# Side-chain choices in a minibinder against a Thermofilum cyclophilin-like protein

The target was a cyclophilin TM1367-like domain-containing protein from Thermofilum. Its binding site consisted mainly of β-strands, together with loops and helical segments.

Target sequence: MIARVGKISRLDYARVARIALEAEWGEVEVEIPERVLREAGLALSEGDSVNVEVAKEAGSLDEWDVVMGGEVYLKASNPFRVYASLGGLQLVLKSERDYERFQVGEKVYVKLRKTR

Starting 80-residue minibinder: SKAIFPPGELSPVMLVVADKVLEVLKKSGEKDIDKVVDEKVDEFMEKVYKDLLDPEIRKAYAKITKKDVKRYLKRYLANQ

The two are predicted to dock like this:
């Protein structure tokens, strides 16, 4: 599914990009190490398009440039949010859809692929 | 090119925290791994996330992070 790259900020202490991905169903906010972006060939700037999927399983790795997995550790409402740790990187799902899909303790994967 | 962090594995960011724990254990002779992990993760959370995550969220995040770092280090040290 296509998302637009929104705000990008850097966590300088760890050379990590914090990226907002804006899709029709909601927003995905994800921390990605700059090294991972370079190795995957994902040059993302604000306003770019990127394919994003949030899933319960890793699935086929061949279709994706970046796949990061982790665990949901908190949910909140008003607004609907799901918080996950990807081995110590933050994933925040900001949508009613993802709030309803995921429970605390579940595995979660975020998958990114370049657009053509 | 692919980058995969399976659930329960440490990212490069948390490997830095784990390395700092190992340094403290070496230098101080402290044998309570859990205590040192708790201290270093709490320091990391304060330094990095105090202004980014609300206190309730930081507390939950610290809890899962401590668990993951402790599991990593106990496995790492058992293989030495």
């Amino acid at each position: 599914m296509i998302a637009r790259v929104g705000k990008i900020s850097r966590l300088d202490y760890a050379r990590v990009a914090r990226i907002a991905l804006e899709a029709e169903w909601g927003e995905v906010e994800v921390e990605i190490p700059e090294r991972v972006l370079r190795e995957a060939g994902l040059a993302l700037s604000e306003g770019d398009s990127v394919n994003v999927e949030v899933a319960k399983e890793a699935g086929s790795l061949d279709e994706w440039d970046v796949v990061m997995g982790g665990e949901v550790y908190l949910k909140a409402s008003n607004p609907f949010r799901v918080y996950a740790s990807l081995g110590g990187l933050q994933l925040v799902l900001k949508s009613e859809r993802d709030y309803e899909r995921f429970q605390v303790g579940e595995k979660v994967y975020v998958k990114l692929r370049k657009t053509r | 090119s692919k980058a995969i962090f399976p659930p329960g594995e440490l990212s490069p960011v948390m490997l830095v925290v784990a390395d700092k724990v190992l340094e403290v254990l070496k230098k101080s002779g402290e044998k309570d791994i859990d205590k040192v992990v708790d201290e270093k993760v709490d320091e990391f959370m304060e330094k990095v996330y105090k202004d980014l995550l609300d206190p309730e969220i930081r507390k939950a995040y610290a809890k899962i992070t401590k668990k993951d770092v402790k599991r990593y280090l106990k496995r790492y040290l058992a293989n030495q």

All structures and binding outcomes here were computed, not measured. Each step modified the working design, meaning the best variant so far, and all substitutions were in the binder.

## 1. Ala3Phe and Ala60Glu

Ala3, in the binder's strand, touched target Val36, and Ala60 in helix 3 touched target Tyr73. With both substitutions present, predicted binding appeared enhanced, and both were carried forward. Phe3 added contact with target Met68 and a backbone hydrogen bond to target Asp65, while Glu60 kept the same partner. Better hydrophobic filling by Phe3 may have helped, although neither change was isolated.

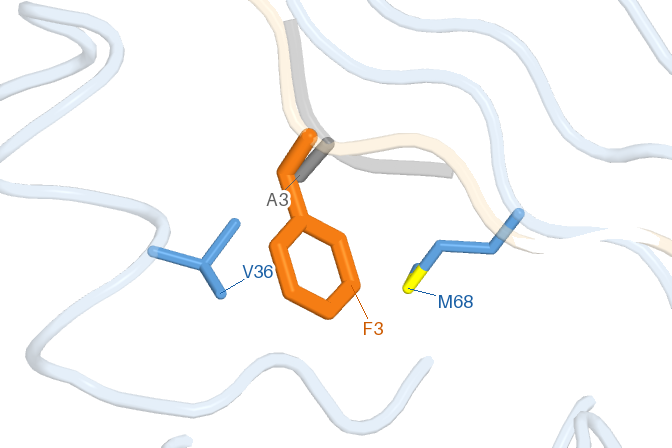
Ala3Phe beside target Val36 and Met68, with the old side chain gray, the new one orange and target residues blue. Throughout, dashed lines are the polar contacts of just the one model drawn; a bond that most other predictions lack is treated as absent in the text.

## 2. Glu60Phe

Glu60 rested against target Tyr73. With Glu60Phe, modelled binding held about steady, so glutamate stayed. The ring also reached target Leu74, but the extra hydrophobic contact apparently offered little.

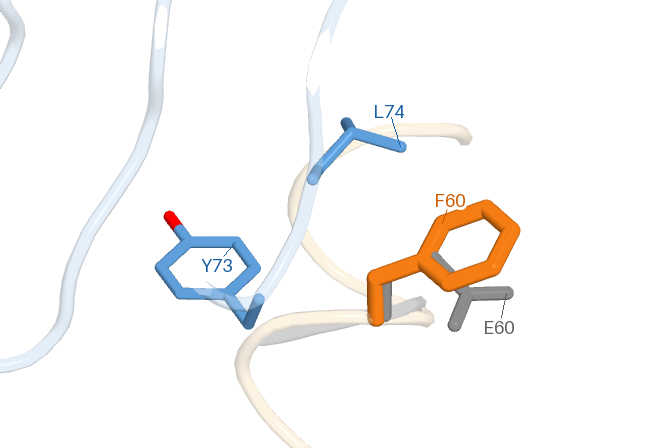
Glu60Phe near target Tyr73 and Leu74.

## 3. Val13Ile, Lys47Asp and Tyr61Leu

Val13 in helix 1 touched target Ala14, and Lys47 in helix 2 touched target Tyr13. Tyr61 in helix 3 contacted target Tyr73, Ser85, Gly88 and Gln90, hydrogen-bonding to the glycine's backbone. Once these substitutions were introduced, the predicted interaction weakened. Ile13 and Asp47 kept their partners, whereas Leu61 retained only target Tyr73 and Ser85. The missing hydrogen bond or the charge reversal at position 47 could have contributed.

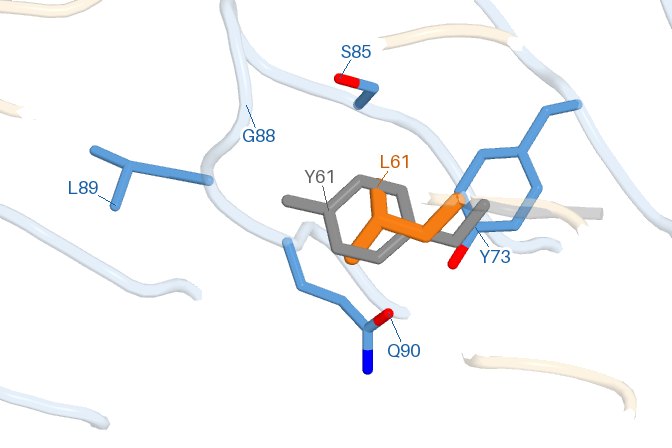
Tyr61Leu among target Tyr73, Ser85, Gly88 and Gln90.

## 4. Val13His, Ile57Trp and Glu60Trp

Val13 met target Ala14, Ile57 in helix 3 met target Leu74 and Tyr83, and Glu60 met target Tyr73. The computed consequence for complex formation was a large loss. Yet all three replacements reached more residues, with hydrogen bonds from His13 to target Gly88 and from Trp57 to target Tyr73 and Gln90. Their bulk may have strained the fit.

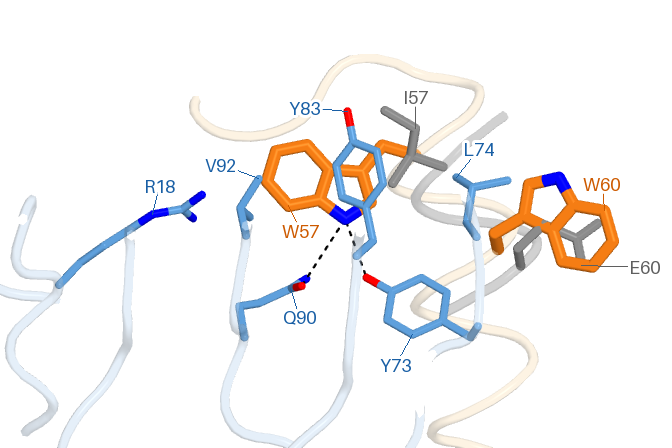
Ile57Trp and Glu60Trp near target Tyr73, Leu74, Tyr83 and Gln90.

## 5. Ser1Tyr and Val48Ile

The N-terminal Ser1 hydrogen-bonded to the backbone of target Glu39, and Val48 in helix 2 touched target Tyr13. In the presence of this pair, predicted binding appeared diminished. Ile48 kept its contact, but Tyr1 only grazed the target, and binder Phe3 lost its backbone bond to target Asp65. The strand's end may have loosened.

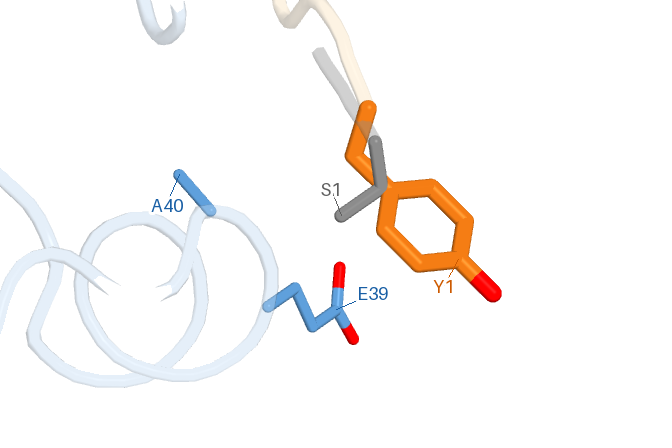
Ser1Tyr beside target Glu39 and Ala40.

## 6. Lys47Ile

Lys47 lay against target Tyr13. With Lys47Ile, modelled binding deteriorated sharply versus the working design. Ile47 still touched that tyrosine, but the binder shifted, and its Phe5 left target Leu86 and Leu89. A long, flexible, positive side chain may suit the aromatic ring better than a branched one.

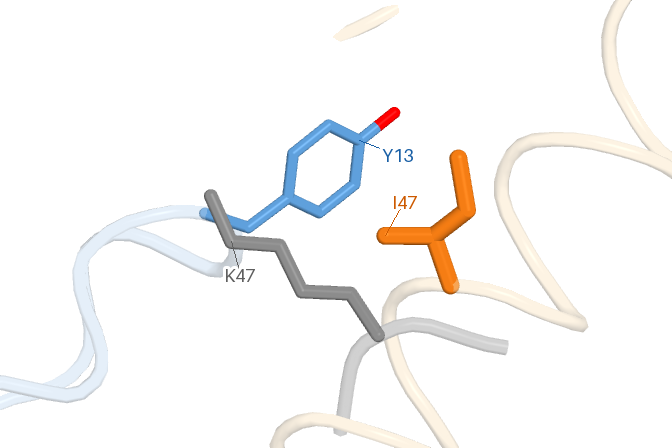
Lys47Ile near target Tyr13, with the old binder overlaid on the new pose.

## 7. Ile4Ala and Phe5Pro

In the strand, Ile4 contacted target Leu61 and Val67, while Phe5 contacted target Met68, Leu86 and Leu89. Once both were replaced, the predicted interaction weakened. Ala4 and Pro5 made only backbone hydrogen bonds, to target Val67 and Gly69 respectively. Lost hydrophobic packing and proline's poor fit in strands were likely causes.

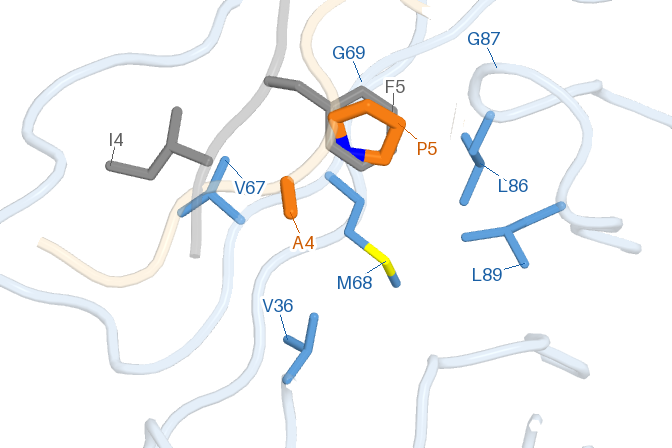
Ile4Ala and Phe5Pro near target Val67, Met68, Gly69 and Leu86.

## 8. Met14Gln

Met14 in helix 1 covered target Gly88. The expected effect of Met14Gln on complex formation was a loss. Gln14 kept that contact, but binder Phe5 lost target Met68 and its backbone bond to target Gly69. A polar amide here may have unsettled the nearby strand.

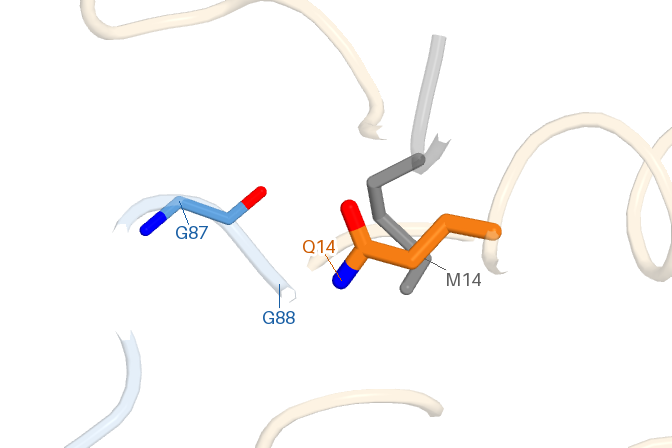
Met14Gln beside target Gly87 and Gly88.

## 9. Phe3Pro

Phe3 touched target Val36 and Met68 and paired with the backbone of target Asp65 and Val67. In the presence of proline, modelled binding appeared diminished. Of these, only the bond to target Val67 survived. Proline lacks both an aromatic ring and a backbone NH, which probably hurt packing and pairing together.

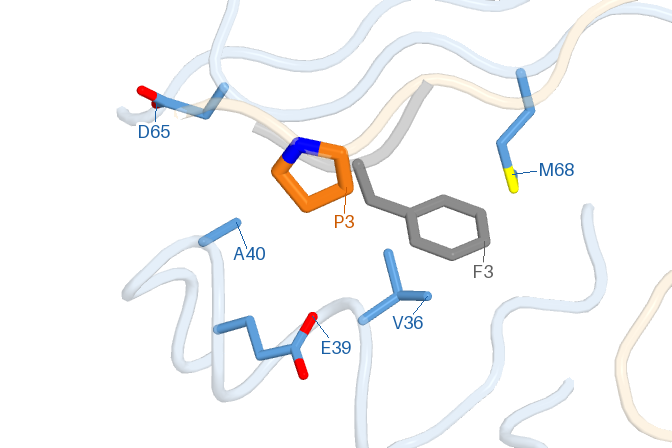
Phe3Pro near target Val36, Asp65 and Met68.

## 10. Pro7Thr and Tyr61Asn

Pro7, in the loop after the strand, nestled against target Gly69, Gly70, Lys107 and Tyr109. Tyr61 bridged target Tyr73, Ser85, Gly88 and Gln90. With both changed, predicted binding fell far below that of the working design. The binder moved, Thr7 had no lasting contact, and Asn61 touched only target Gly87. Losing either anchor might have allowed the shift.

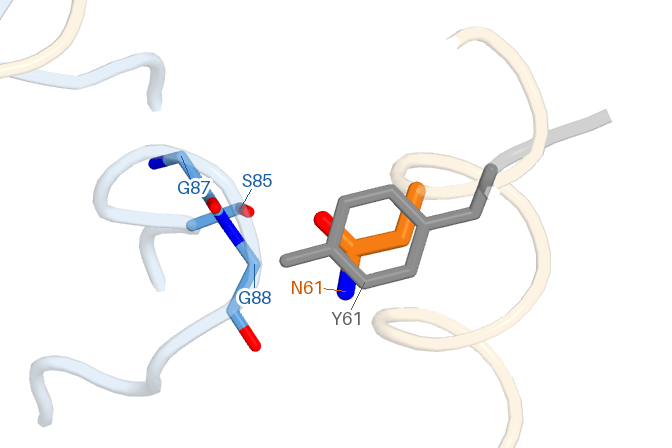
Tyr61Asn near target Ser85, Gly87 and Gly88, with the old binder overlaid on the new pose.

## 11. Leu10Gln and Val48Ile

Loop residue Leu10 only brushed target Gly87, and Val48 touched target Tyr13. Once the pair was introduced, the computed interaction weakened greatly. Ile48 kept its partner, Gln10 made no consistent contact, and binder Pro7 left target Gly69 and Gly70. Leu10 may have supported the loop's shape, though Val48Ile, shared with step 5, could also have been costly.

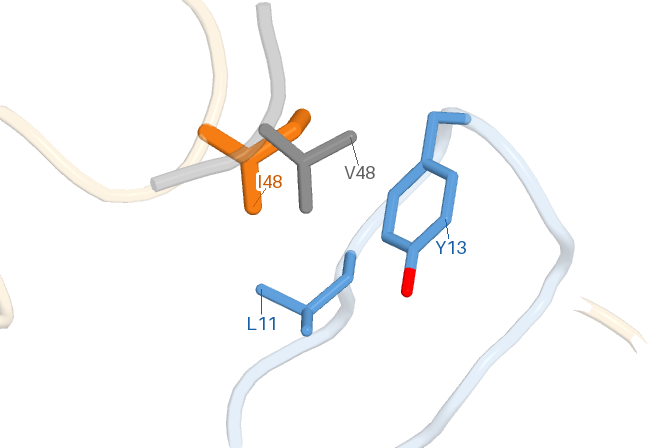
Val48Ile beside target Leu11 and Tyr13.

## 12. Phe5Leu

Phe5 sat against target Met68, Leu86 and Leu89, its backbone bonded to target Gly69. The predicted consequence of Phe5Leu was a large gain, and it joined the working design. Leu5 gave up target Leu89 but kept the rest and added a backbone hydrogen bond to target Val67. The smaller hydrophobic side chain probably let the strands pair more closely.

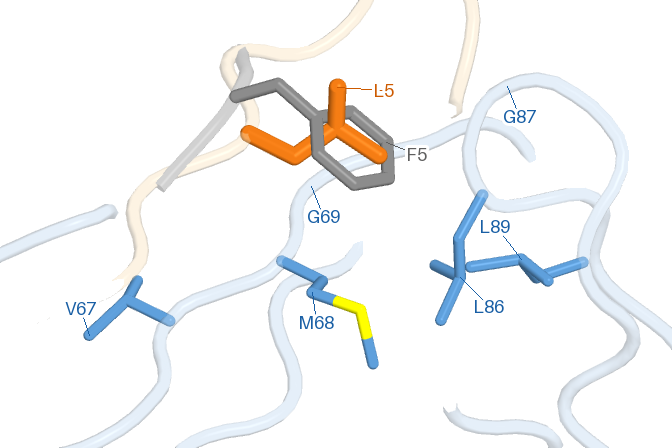
Phe5Leu among target Val67, Met68, Gly69, Leu86 and Leu89.

## 13. Leu5Trp, Pro6Ile and Val48Met

Leu5 contacted target Met68 and Leu86, loop residue Pro6 skimmed target Gly69, and Val48 touched target Leu11 and Tyr13. With these substitutions present, modelled binding appeared greatly diminished. Trp5 and Met48 reached additional residues, while Ile6 had no stable partner. Crowding at position 5 or loss of proline's rigidity could explain this.

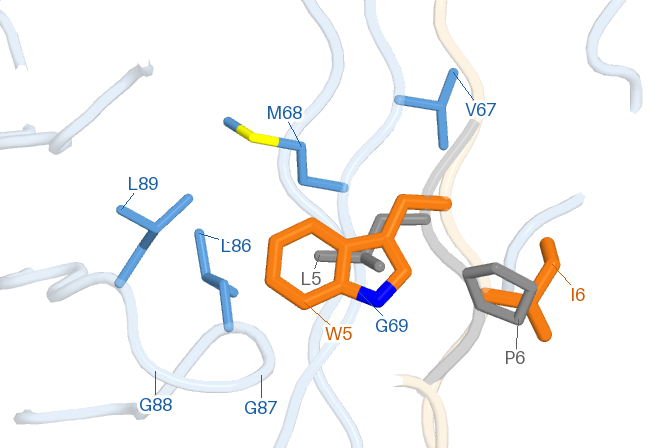
Leu5Trp and Pro6Ile near target Met68, Gly69, Leu86 and Gly87.

## 14. Lys67Arg

Lys67 in helix 3 formed a salt bridge with target Glu71. With Lys67Arg, predicted binding held roughly level, and lysine stayed. Arginine preserved the bridge, suggesting that either positive side chain served.

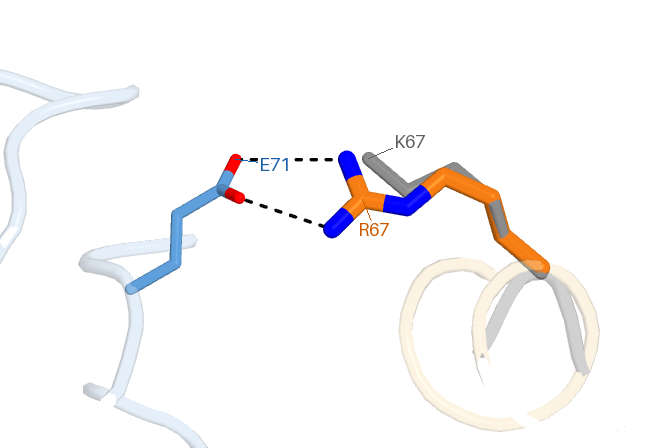
Lys67Arg beside target Glu71.

## 15. Pro7Gln and Glu9Leu

Pro7 touched target Gly69, Lys107 and Tyr109, while Glu9 in the same loop grazed target Gly87. Once both were substituted, the computed interaction weakened markedly. The replacements kept those partners and Gln7 added target Gly70, but binder Leu5 lost target Leu86. The local contacts did not explain so large a drop, though a floppier loop might.

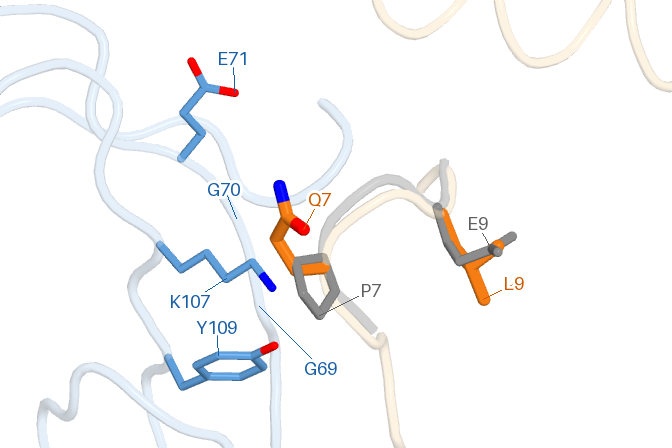
Pro7Gln and Glu9Leu with target Gly69, Gly70, Lys107 and Tyr109.

## 16. Phe44Tyr, Ile57Val and Tyr61Ser

Phe44 in helix 2 touched target Tyr13 and Ala14, Ile57 touched target Leu74 and Tyr83, and Tyr61 spanned target Tyr73, Ser85, Gly88 and Gln90. The modelled effect on complex formation was a gain, and all three were carried forward. Tyr44 kept its partners, Val57 added target Tyr73, and Ser61 touched that ring while hydrogen-bonding to target Gln90. Smaller side chains may have seated helix 3 better, but no single substitution could be credited.

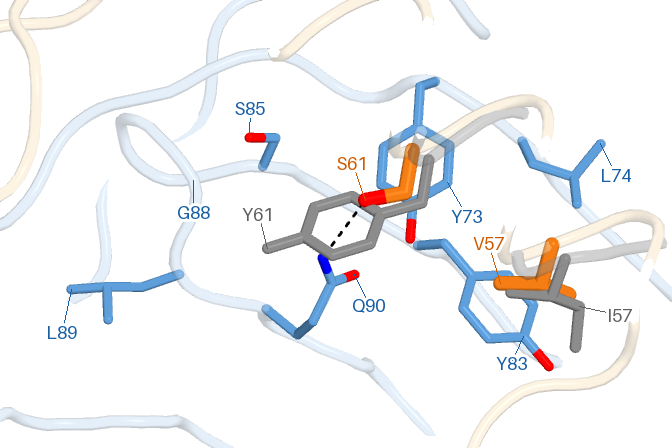
Ile57Val and Tyr61Ser near target Tyr73, Leu74, Tyr83 and Gln90.

## 17. Leu53Ala and Ile64Val

Loop residue Leu53 touched target Gln90, and Ile64 in helix 3 touched target Glu71, Tyr73 and Ser85. In the presence of both substitutions, predicted binding appeared essentially unaffected, and neither was kept. Ala53 lost regular contact and Val64 retained only target Tyr73, so the missing contacts probably mattered little.

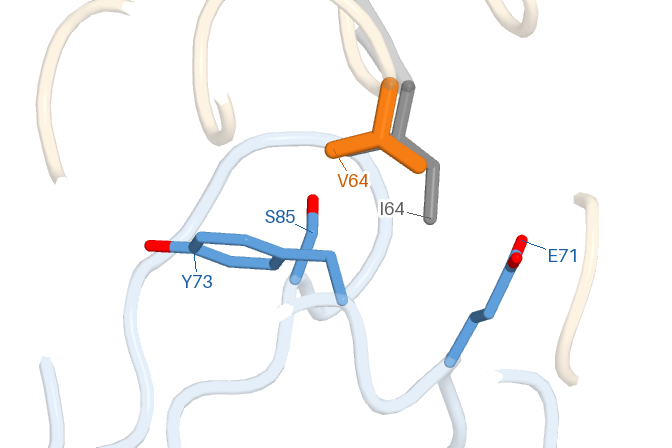
Ile64Val near target Glu71, Tyr73 and Ser85.

## The final design and what the predictions favored

The best design came from step 16, with predicted binding far better than at the start. It carried Ala3Phe, Phe5Leu, Phe44Tyr, Ile57Val, Ala60Glu and Tyr61Ser, and its interface was modelled with confidence.

Final sequence: SKFILPPGELSPVMLVVADKVLEVLKKSGEKDIDKVVDEKVDEYMEKVYKDLLDPEVRKESAKITKKDVKRYLKRYLANQ

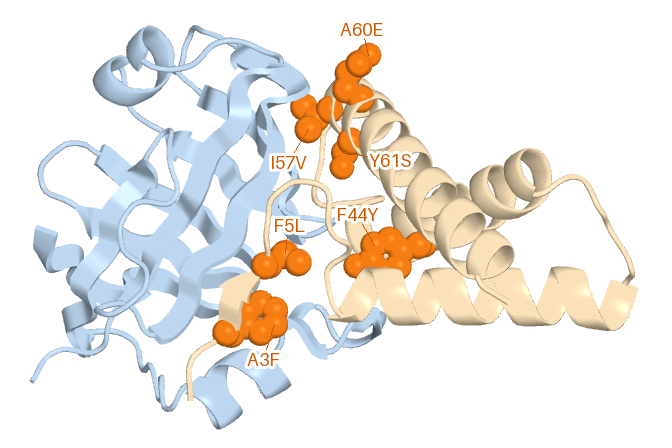
The final complex, with the target pale blue, the binder pale orange and side chains that differ from the start as orange spheres.

The predictions favored a binder strand paired with target Asp65, Val67 and Gly69, carrying hydrophobic Phe3, Ile4 and Leu5. Leucine over phenylalanine at position 5 was the clearest single gain. Single substitutions also supported Met14 over glutamine against target Gly88, and Lys47 over isoleucine against target Tyr13.

Combined substitutions gave weaker support to binder Ser1, Pro7, Leu10 and Val48, and to Tyr44 together with small residues at 57 and 61. Binder positions 53, 60 and 64 tolerated modest variation, and position 67 accepted lysine or arginine opposite target Glu71.

The predictions disfavored proline within the binder's strand, along with combinations that replaced the prolines just after it or put tryptophan at the interface. Overall, they favored intact backbone pairing and side chains sized to fit over those that simply touched more of the target.